Mutating a minibinder against bacterial RecX

The site on the bacterial regulatory protein RecX posed a mixed chemical problem. Aromatic and aliphatic side chains lay among acids, bases and exposed backbone groups, so a binder had to cover greasy surface while leaving polar atoms either solvated or paired. The binder here was a helical miniprotein of 70 residues.

Target sequence: MDEFEKFYNKTLRFLSYRPRSEKELRDKLKKKKTSGEIINKIILRLKENNFINDEEFVKWWIEQRTTFKPRSFRLIKMELKQKGVSNDLIEKVIDDLRLTIDDLKSAKKLIQKRLSRYKNLPREKKFQKIARFLSSRGFDYDIIKEIFKSYK

Starting binder sequence: GEEELEREIKKALKLAAKVVKEMKASKDPYKVLKDYAKGLNPLEKIVLAIEVNFKVLSPKPEILAVVFPQ

Folding the sequences together gives this model.
Amino acid sequence: MDEFEKFYNKTLRFLSYRPRSEKELRDKLKKKKTSGEIINKIILRLKENNFINDEEFVKWWIEQRTTFKPRSFRLIKMELKQKGVSNDLIEKVIDDLRLTIDDLKSAKKLIQKRLSRYKNLPREKKFQKIARFLSSRGFDYDIIKEIFKSYK
Amino acid sequence: GEEELEREIKKALKLAAKVVKEMKASKDPYKVLKDYAKGLNPLEKIVLAIEVNFKVLSPKPEILAVVFPQ
Repeated sequence: MDEFEKFYNKTLRFLSYRPRSEKELRDKLKKKKTSGEIINKIILRLKENNFINDEEFVKWWIEQRTTFKPRSFRLIKMELKQKGVSNDLIEKVIDDLRLTIDDLKSAKKLIQKRLSRYKNLPREKKFQKIARFLSSRGFDYDIIKEIFKSYK
Repeated sequence: GEEELEREIKKALKLAAKVVKEMKASKDPYKVLKDYAKGLNPLEKIVLAIEVNFKVLSPKPEILAVVFPQ
């Protein structure tokens, strides 16, 4: 098995776990000490077979971060930028899909299953736990305060 | 070679398209996936997992366990 086939098969396995951005694949291959020429060839072939597409990756990532693992819009954008996606592409996808990302709704959805853990804590401790948890998911103080007001 | 690998990927893509179509029409997509995956070689399984993650289901951790039962 030649070097191209070896690393191409490794990227297919990496993609089998979840969709990936082009940057994620390039970074993975650089860590494997793959030459720039082979990396470019692999990326071209993956695009030709529609195994990668950053626009589709953004759509998928936003769905994960709004439906299954809610995060604030600010954190979603930071995560996508870290994966090599431009602000312009993020806004294009949001506009194309006519998405409304509602941080209060996302925070409520995220905390709903966790509230029982805090049931018997003193009020100050409840706030500390809620604030730490929601802050770690990218929600600002105004959202955290609103959640705490609606929760007793 | 590259041409042989590309032919194998094209064949795997055709098979994956068939499985994805049946999964979308099924009341139990995971059963369809499981039944097809048993008869697939490793490359076919990988290509199928890629296509299912993009086209059929929001990715769940168990999709890989269905395709690649350890």

All structures and binding outcomes below were predicted by computation, and none was measured.

In the starting model, binder helix 1 lay against target F4, Y8, N49 and F51, while helix 3 covered target L12, L15, S16 and P19 and also met F51. The following loop reached target W60, E63 and F68, and helix 4 touched target Y17. Each variant was compared with the parent sequence, meaning the best design up to that point.

1. F68Y added a hydroxyl to binder F68, a loop residue near the C terminus with no consistent target contact. Predicted affinity decreased relative to the parent sequence, which was kept. The variant could not be placed on the target with confidence, and the contacts offered no explanation for the loss.

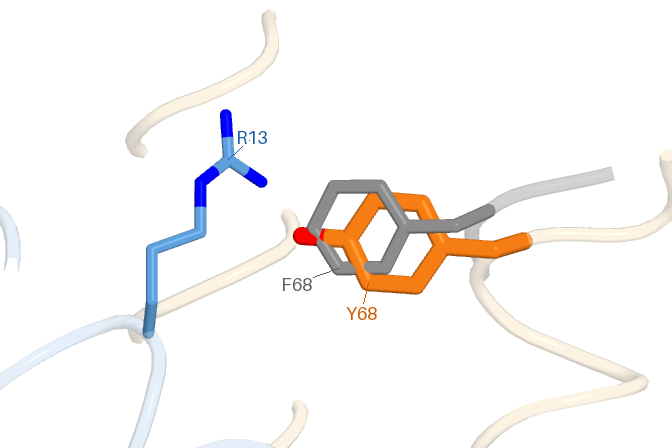
Binder mutation F68Y near target R13, with the old side chain in gray, the new one in orange and the target's residues in blue. The close-ups each come from a single predicted structure, whose polar contacts are dashed; the discussion ignores those that don't recur across predictions.

2. L13P replaced a helix 1 leucine that rested against target N49 and F51. With this mutation, the binder's computed affinity fell, and leucine stayed. No reliable binding geometry emerged. Proline lacks the amide hydrogen needed within a helix, so it may have distorted helix 1 as well as removing a nonpolar partner for target F51.

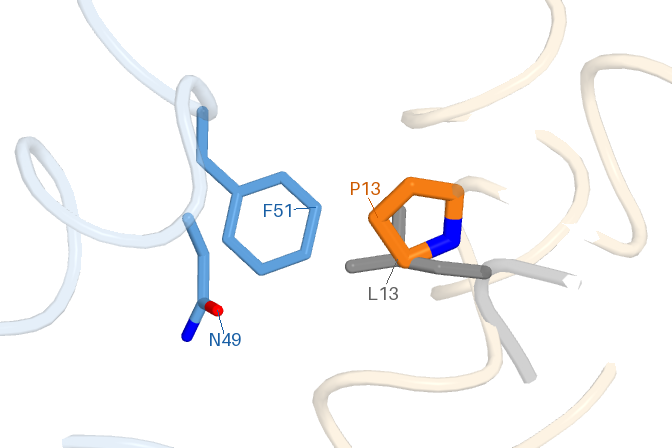
Binder mutation L13P, overlaid on the parent's pose, with target N49 and F51.

3. S58L changed a loop serine that hydrogen bonded to target E63 and touched target F68. Predicted affinity after the mutation was greatly improved, and this variant became the parent sequence. The bond to target E63 was gone, and the backbone of L58 bonded to target Q64 instead. Binder N53 gained a backbone hydrogen bond to target W60, while binder L57 and P59 both settled against target F68. The benefit therefore probably came from a better seating of the whole loop, more than from burial of the leucine itself.

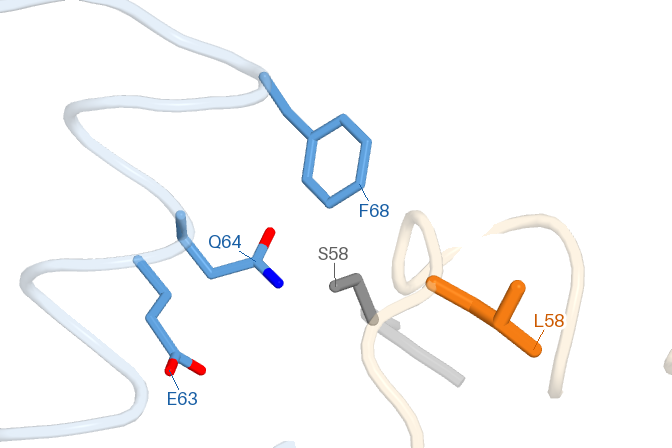
Binder mutation S58L with target E63, Q64 and F68.

4. L13N/N53Y altered the leucine beside target N49 and F51, together with a helix 3 asparagine. That asparagine hydrogen bonded to the backbone of target S16, touched target P19 and bonded through its own backbone to target W60. As far as predicted binding went, the pair was highly detrimental and was dropped. The model gave no trustworthy complex. Asparagine at 13 would offer less nonpolar surface, and tyrosine at 53 was probably too long to keep the bond to target S16, but the two effects could not be separated.

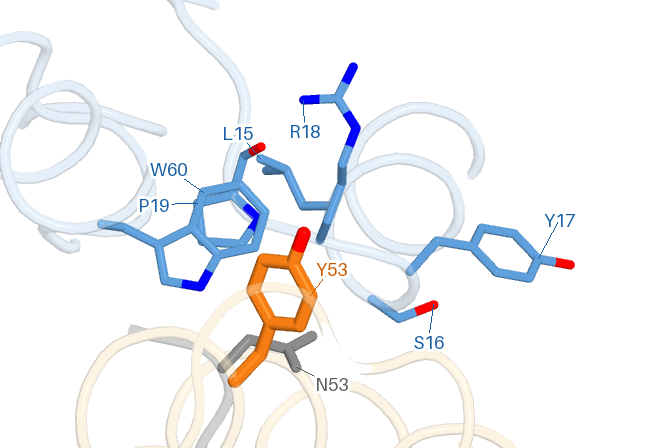
Binder mutation N53Y, overlaid on the parent's pose, with target L15 through P19 and W60.

5. E2W/N53F put aromatic rings at that same asparagine and at binder E2, which formed a salt bridge with target K41, touched target F4 and sat near the like charge of target D2. Computed affinity decreased sharply relative to the parent sequence, so neither mutation was kept. The binder's placement was uncertain. Both mutations removed groups that had specific polar partners, and either could have caused the loss.

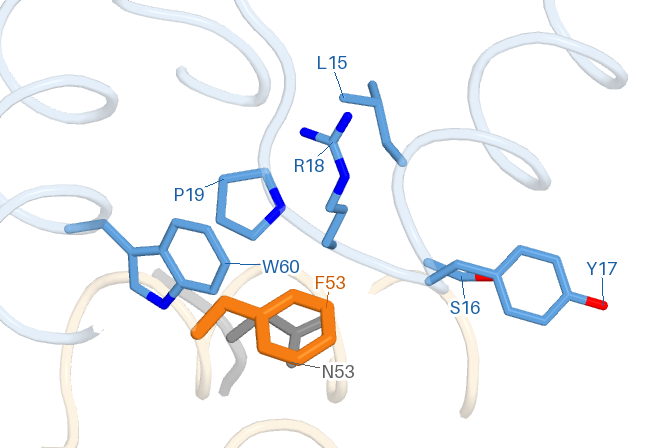
Binder mutation N53F with target L15 through P19 and W60.

6. F54A removed a helix 3 ring that lay against target P19, F51 and E56. The binder's predicted affinity held roughly steady, and the parent sequence was retained. Alanine only grazed target P19 and W60. Binder N53 also lost contact with target P19, as did binder K60 with target Y17 and R18. Evidently the ring contributed little on balance, perhaps because its packing was offset by the cost of covering the carboxylate of target E56.

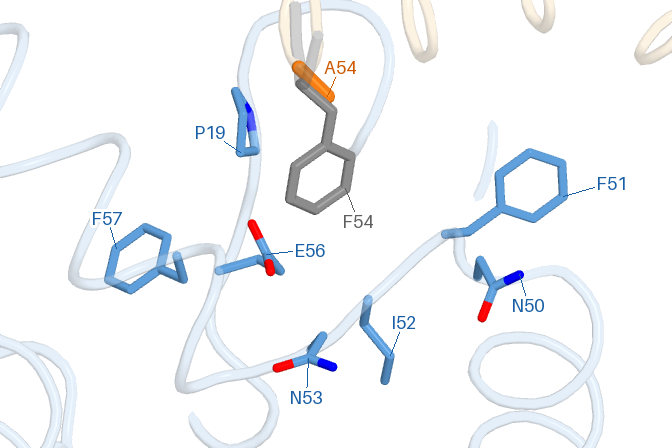
Binder mutation F54A with nearby target residues including P19, F51 and E56.

7. L13T/P59F changed the leucine contacting target N49 and F51 and the loop proline contacting target F68. Modelled affinity after these mutations was much reduced, and the variant was set aside. There was no dependable complex to inspect. Threonine is shorter than leucine and less comfortable in a helix, while phenylalanine would make the loop bulkier and more flexible, so both were plausible causes.

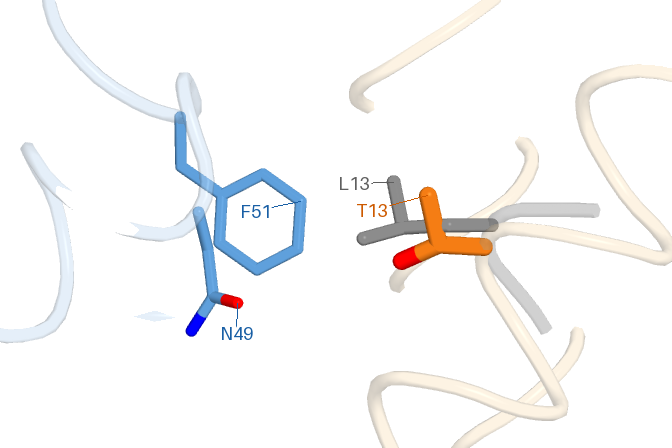
Binder mutation L13T with target N49 and F51.

8. P59F alone replaced the proline against target F68, leaving binder L13 intact. For predicted binding it was strongly detrimental, and proline stayed. Again the binder found no convincing position. Proline restricts its backbone, and it probably held the loop in a shape that suited the target. Since this mutation sufficed for a large loss, the preceding variant said little about L13T.

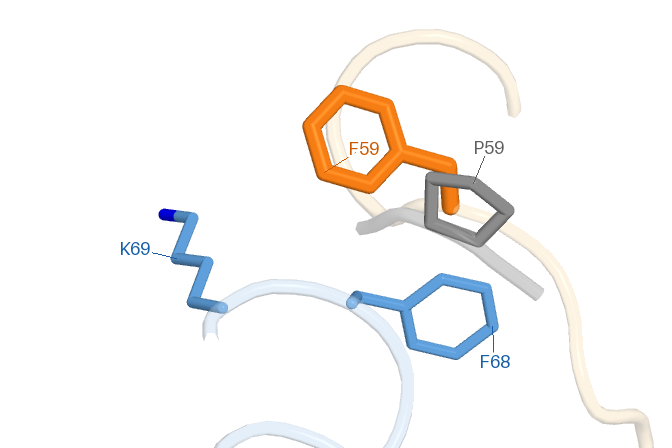
Binder mutation P59F with target F68 and K69.

9. L58R put a positive charge in place of the loop leucine whose backbone bonded to target Q64. Predicted affinity decreased relative to the parent sequence, and leucine was retained. Arginine did form a salt bridge with target E63, but binder N53 lost its backbone bond to target W60, binder L57 left target F68, and binder K60 left target Y17. An exposed ion pair competes with water, and this one apparently did not repay the disturbance around it.

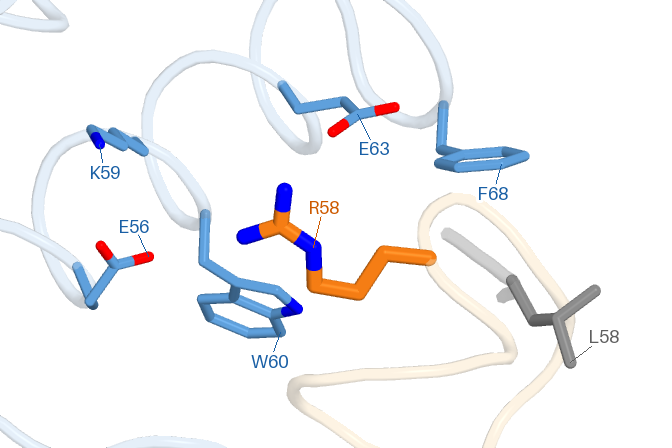
Binder mutation L58R with target E56, K59, W60, E63 and F68.

10. F54K exchanged the ring against target P19, F51 and E56 for a flexible, positively charged side chain. The binder's computed affinity rose substantially, and F54K joined S58L in the parent sequence. Lysine hydrogen bonded to the backbone of target N50. Its charge may also have suited the neighborhood of target E56, although no salt bridge appeared. Because alanine here had been neutral, the gain likely reflected what lysine added more than the removal of the ring.

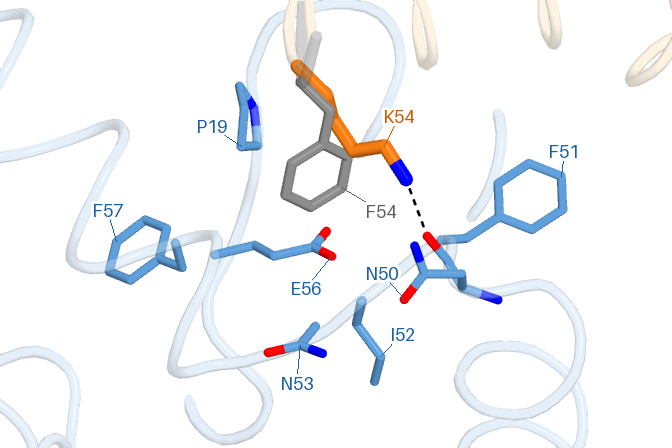
Binder mutation F54K with nearby target residues including P19, N50, F51 and E56.

11. I50L/K60Q changed a helix 3 isoleucine nestled among target L12, L15, S16 and F51, and a helix 4 lysine lying against the similarly charged target R18. Expected affinity afterward was greatly reduced, and both mutations were discarded. L50 kept only target L15 and F51, and binder V47 lost target F51, while binder I9 and I46 picked up target L12 and S16, respectively. Q60 bonded to the backbone of target Y17 and touched target Y17, R18 and W60. The shifted branch point at 50 may have spoiled the central packing, but neither mutation was tested alone.

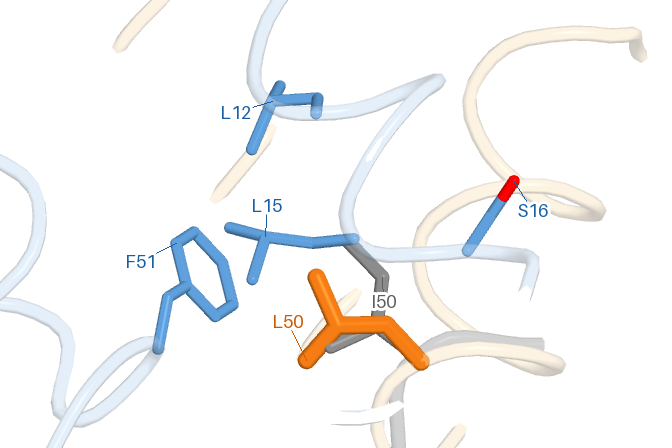
Binder mutation I50L with target L12, L15, S16 and F51.

12. L58P replaced the loop leucine, which in the current parent only brushed target Q64 and F68. As far as modelled binding went, the mutation was detrimental and was not kept. The new proline lay against target F68 and binder P59 reached target W60, but binder L57 lost its contact with target F68. Consecutive prolines may have forced a less suitable loop shape.

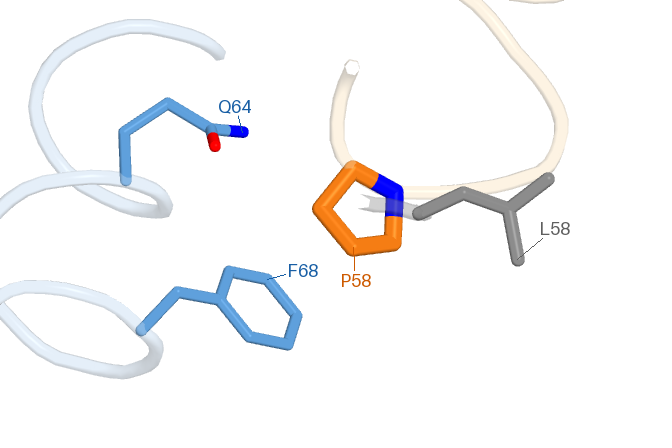
Binder mutation L58P with target Q64 and F68.

13. L58Y placed an aromatic ring at the same position, where leucine lightly touched target Q64 and F68. Predicted affinity decreased relative to the parent sequence, which again stood. Tyrosine made only glancing contact with target F68, binder N53 lost its backbone bond to target W60, and binder L57 came off target F68. Arginine, proline and tyrosine had all cost that L57 contact, suggesting that position 58 acted largely through its neighbors.

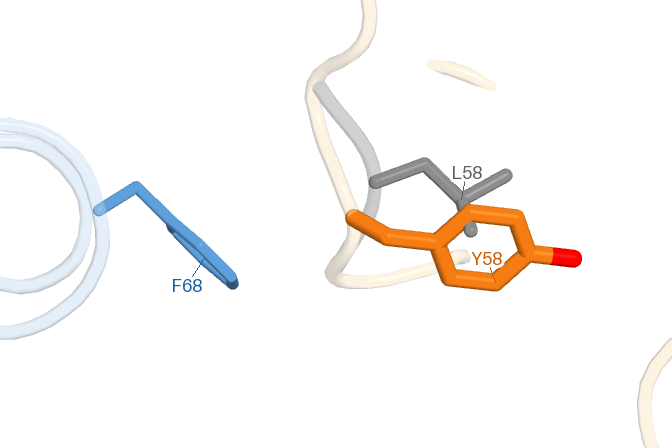
Binder mutation L58Y with target F68.

14. G1R/L43W enlarged the N-terminal glycine, which scarcely reached target E5, and a helix 3 leucine in marginal contact with target L12. The binder's predicted affinity fell steeply, and the parent sequence was unchanged. The complex was too uncertain to assign new contacts. Tryptophan might have crowded the interface or the binder's own helices, but the cause remained unresolved.

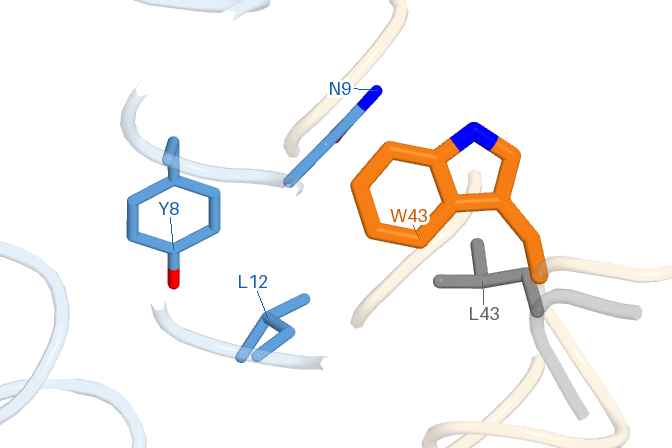
Binder mutation L43W with target Y8, N9 and L12.

15. K60P/F68Y replaced the lysine lying against target R18 and binder F68, which now just skimmed target S16. Computed affinity after the pair was improved, and both mutations entered the parent sequence. P60 rested against target R18 and W60, binder K54 gained contact with target P19, and Y68 had no persistent target partner. Proline removed a likely charge repulsion and is usually well tolerated at the start of a helix, where this one sat. That and the earlier loss with F68Y made K60P the likelier contributor, though it was never isolated and the background had changed.

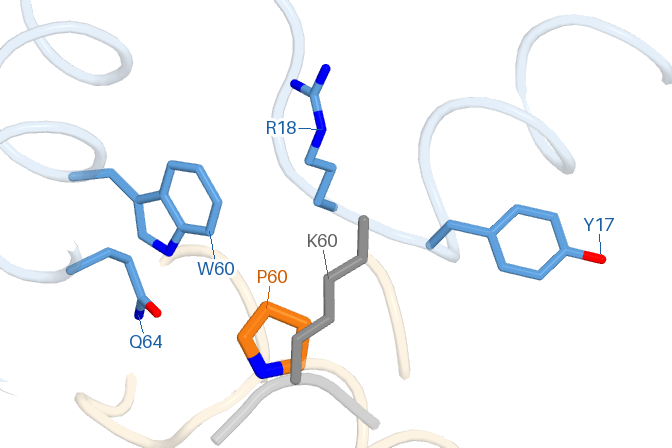
Binder mutation K60P with target Y17, R18, W60 and Q64.

16. E2V/L57K changed the glutamate that paired with target K41 beside target D2 and F4, and the loop leucine resting on target F68. For predicted binding the combination was severely detrimental, and it was rejected. V2 still touched target F4 but could not form the salt bridge. K57 lay against target E63 instead of F68, without forming an ion pair. Either lost interaction, or both, could have accounted for the drop.

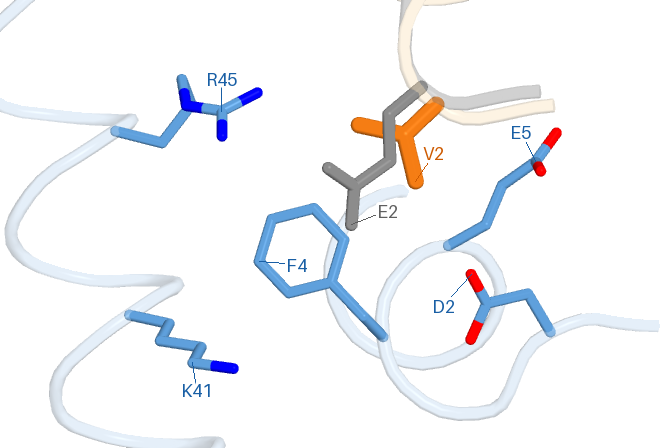
Binder mutation E2V with target D2, F4, E5, K41 and R45.

The best design overall carried F54K/S58L/K60P/F68Y. It was predicted to bind far better than the starting binder, and its interface was modelled with confidence.

Final binder sequence: GEEELEREIKKALKLAAKVVKEMKASKDPYKVLKDYAKGLNPLEKIVLAIEVNKKVLLPPPEILAVVYPQ

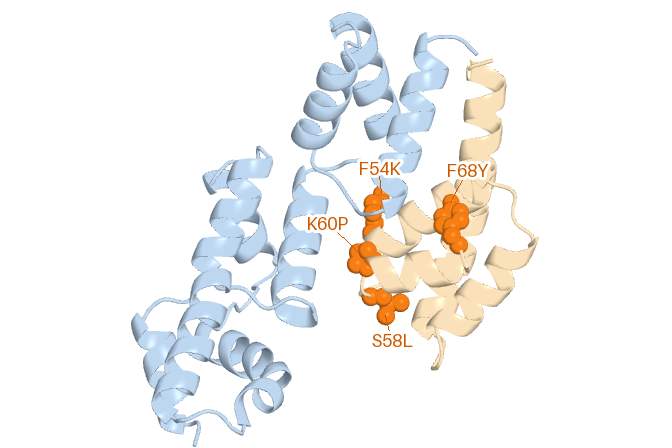
The final complex, with the target in pale blue, the binder in pale orange and the side chains that differ from the start as orange spheres.

The predictions favored an aliphatic center, with binder L5, I9, L13, I46, V47 and I50 covering the patch formed by target Y8, L12, L15 and F51. Around it they favored polar side chains with definite partners: binder E2 with target K41, binder E6 and K10 with target N49, and binder N53 and K54 with the backbone of target S16 and N50, respectively. Support for lysine at 54 was direct, whereas binder E2, I50 and N53 were only mutated in pairs, and several central positions were never varied.

Near target R18, W60, Q64 and F68, the predictions favored leucines at binder 57 and 58 followed by prolines at 59 and, less certainly, 60. They disfavored proline at binder 13, phenylalanine at 59, and replacements at 58 that pulled binder L57 off target F68, even when a new salt bridge came in exchange.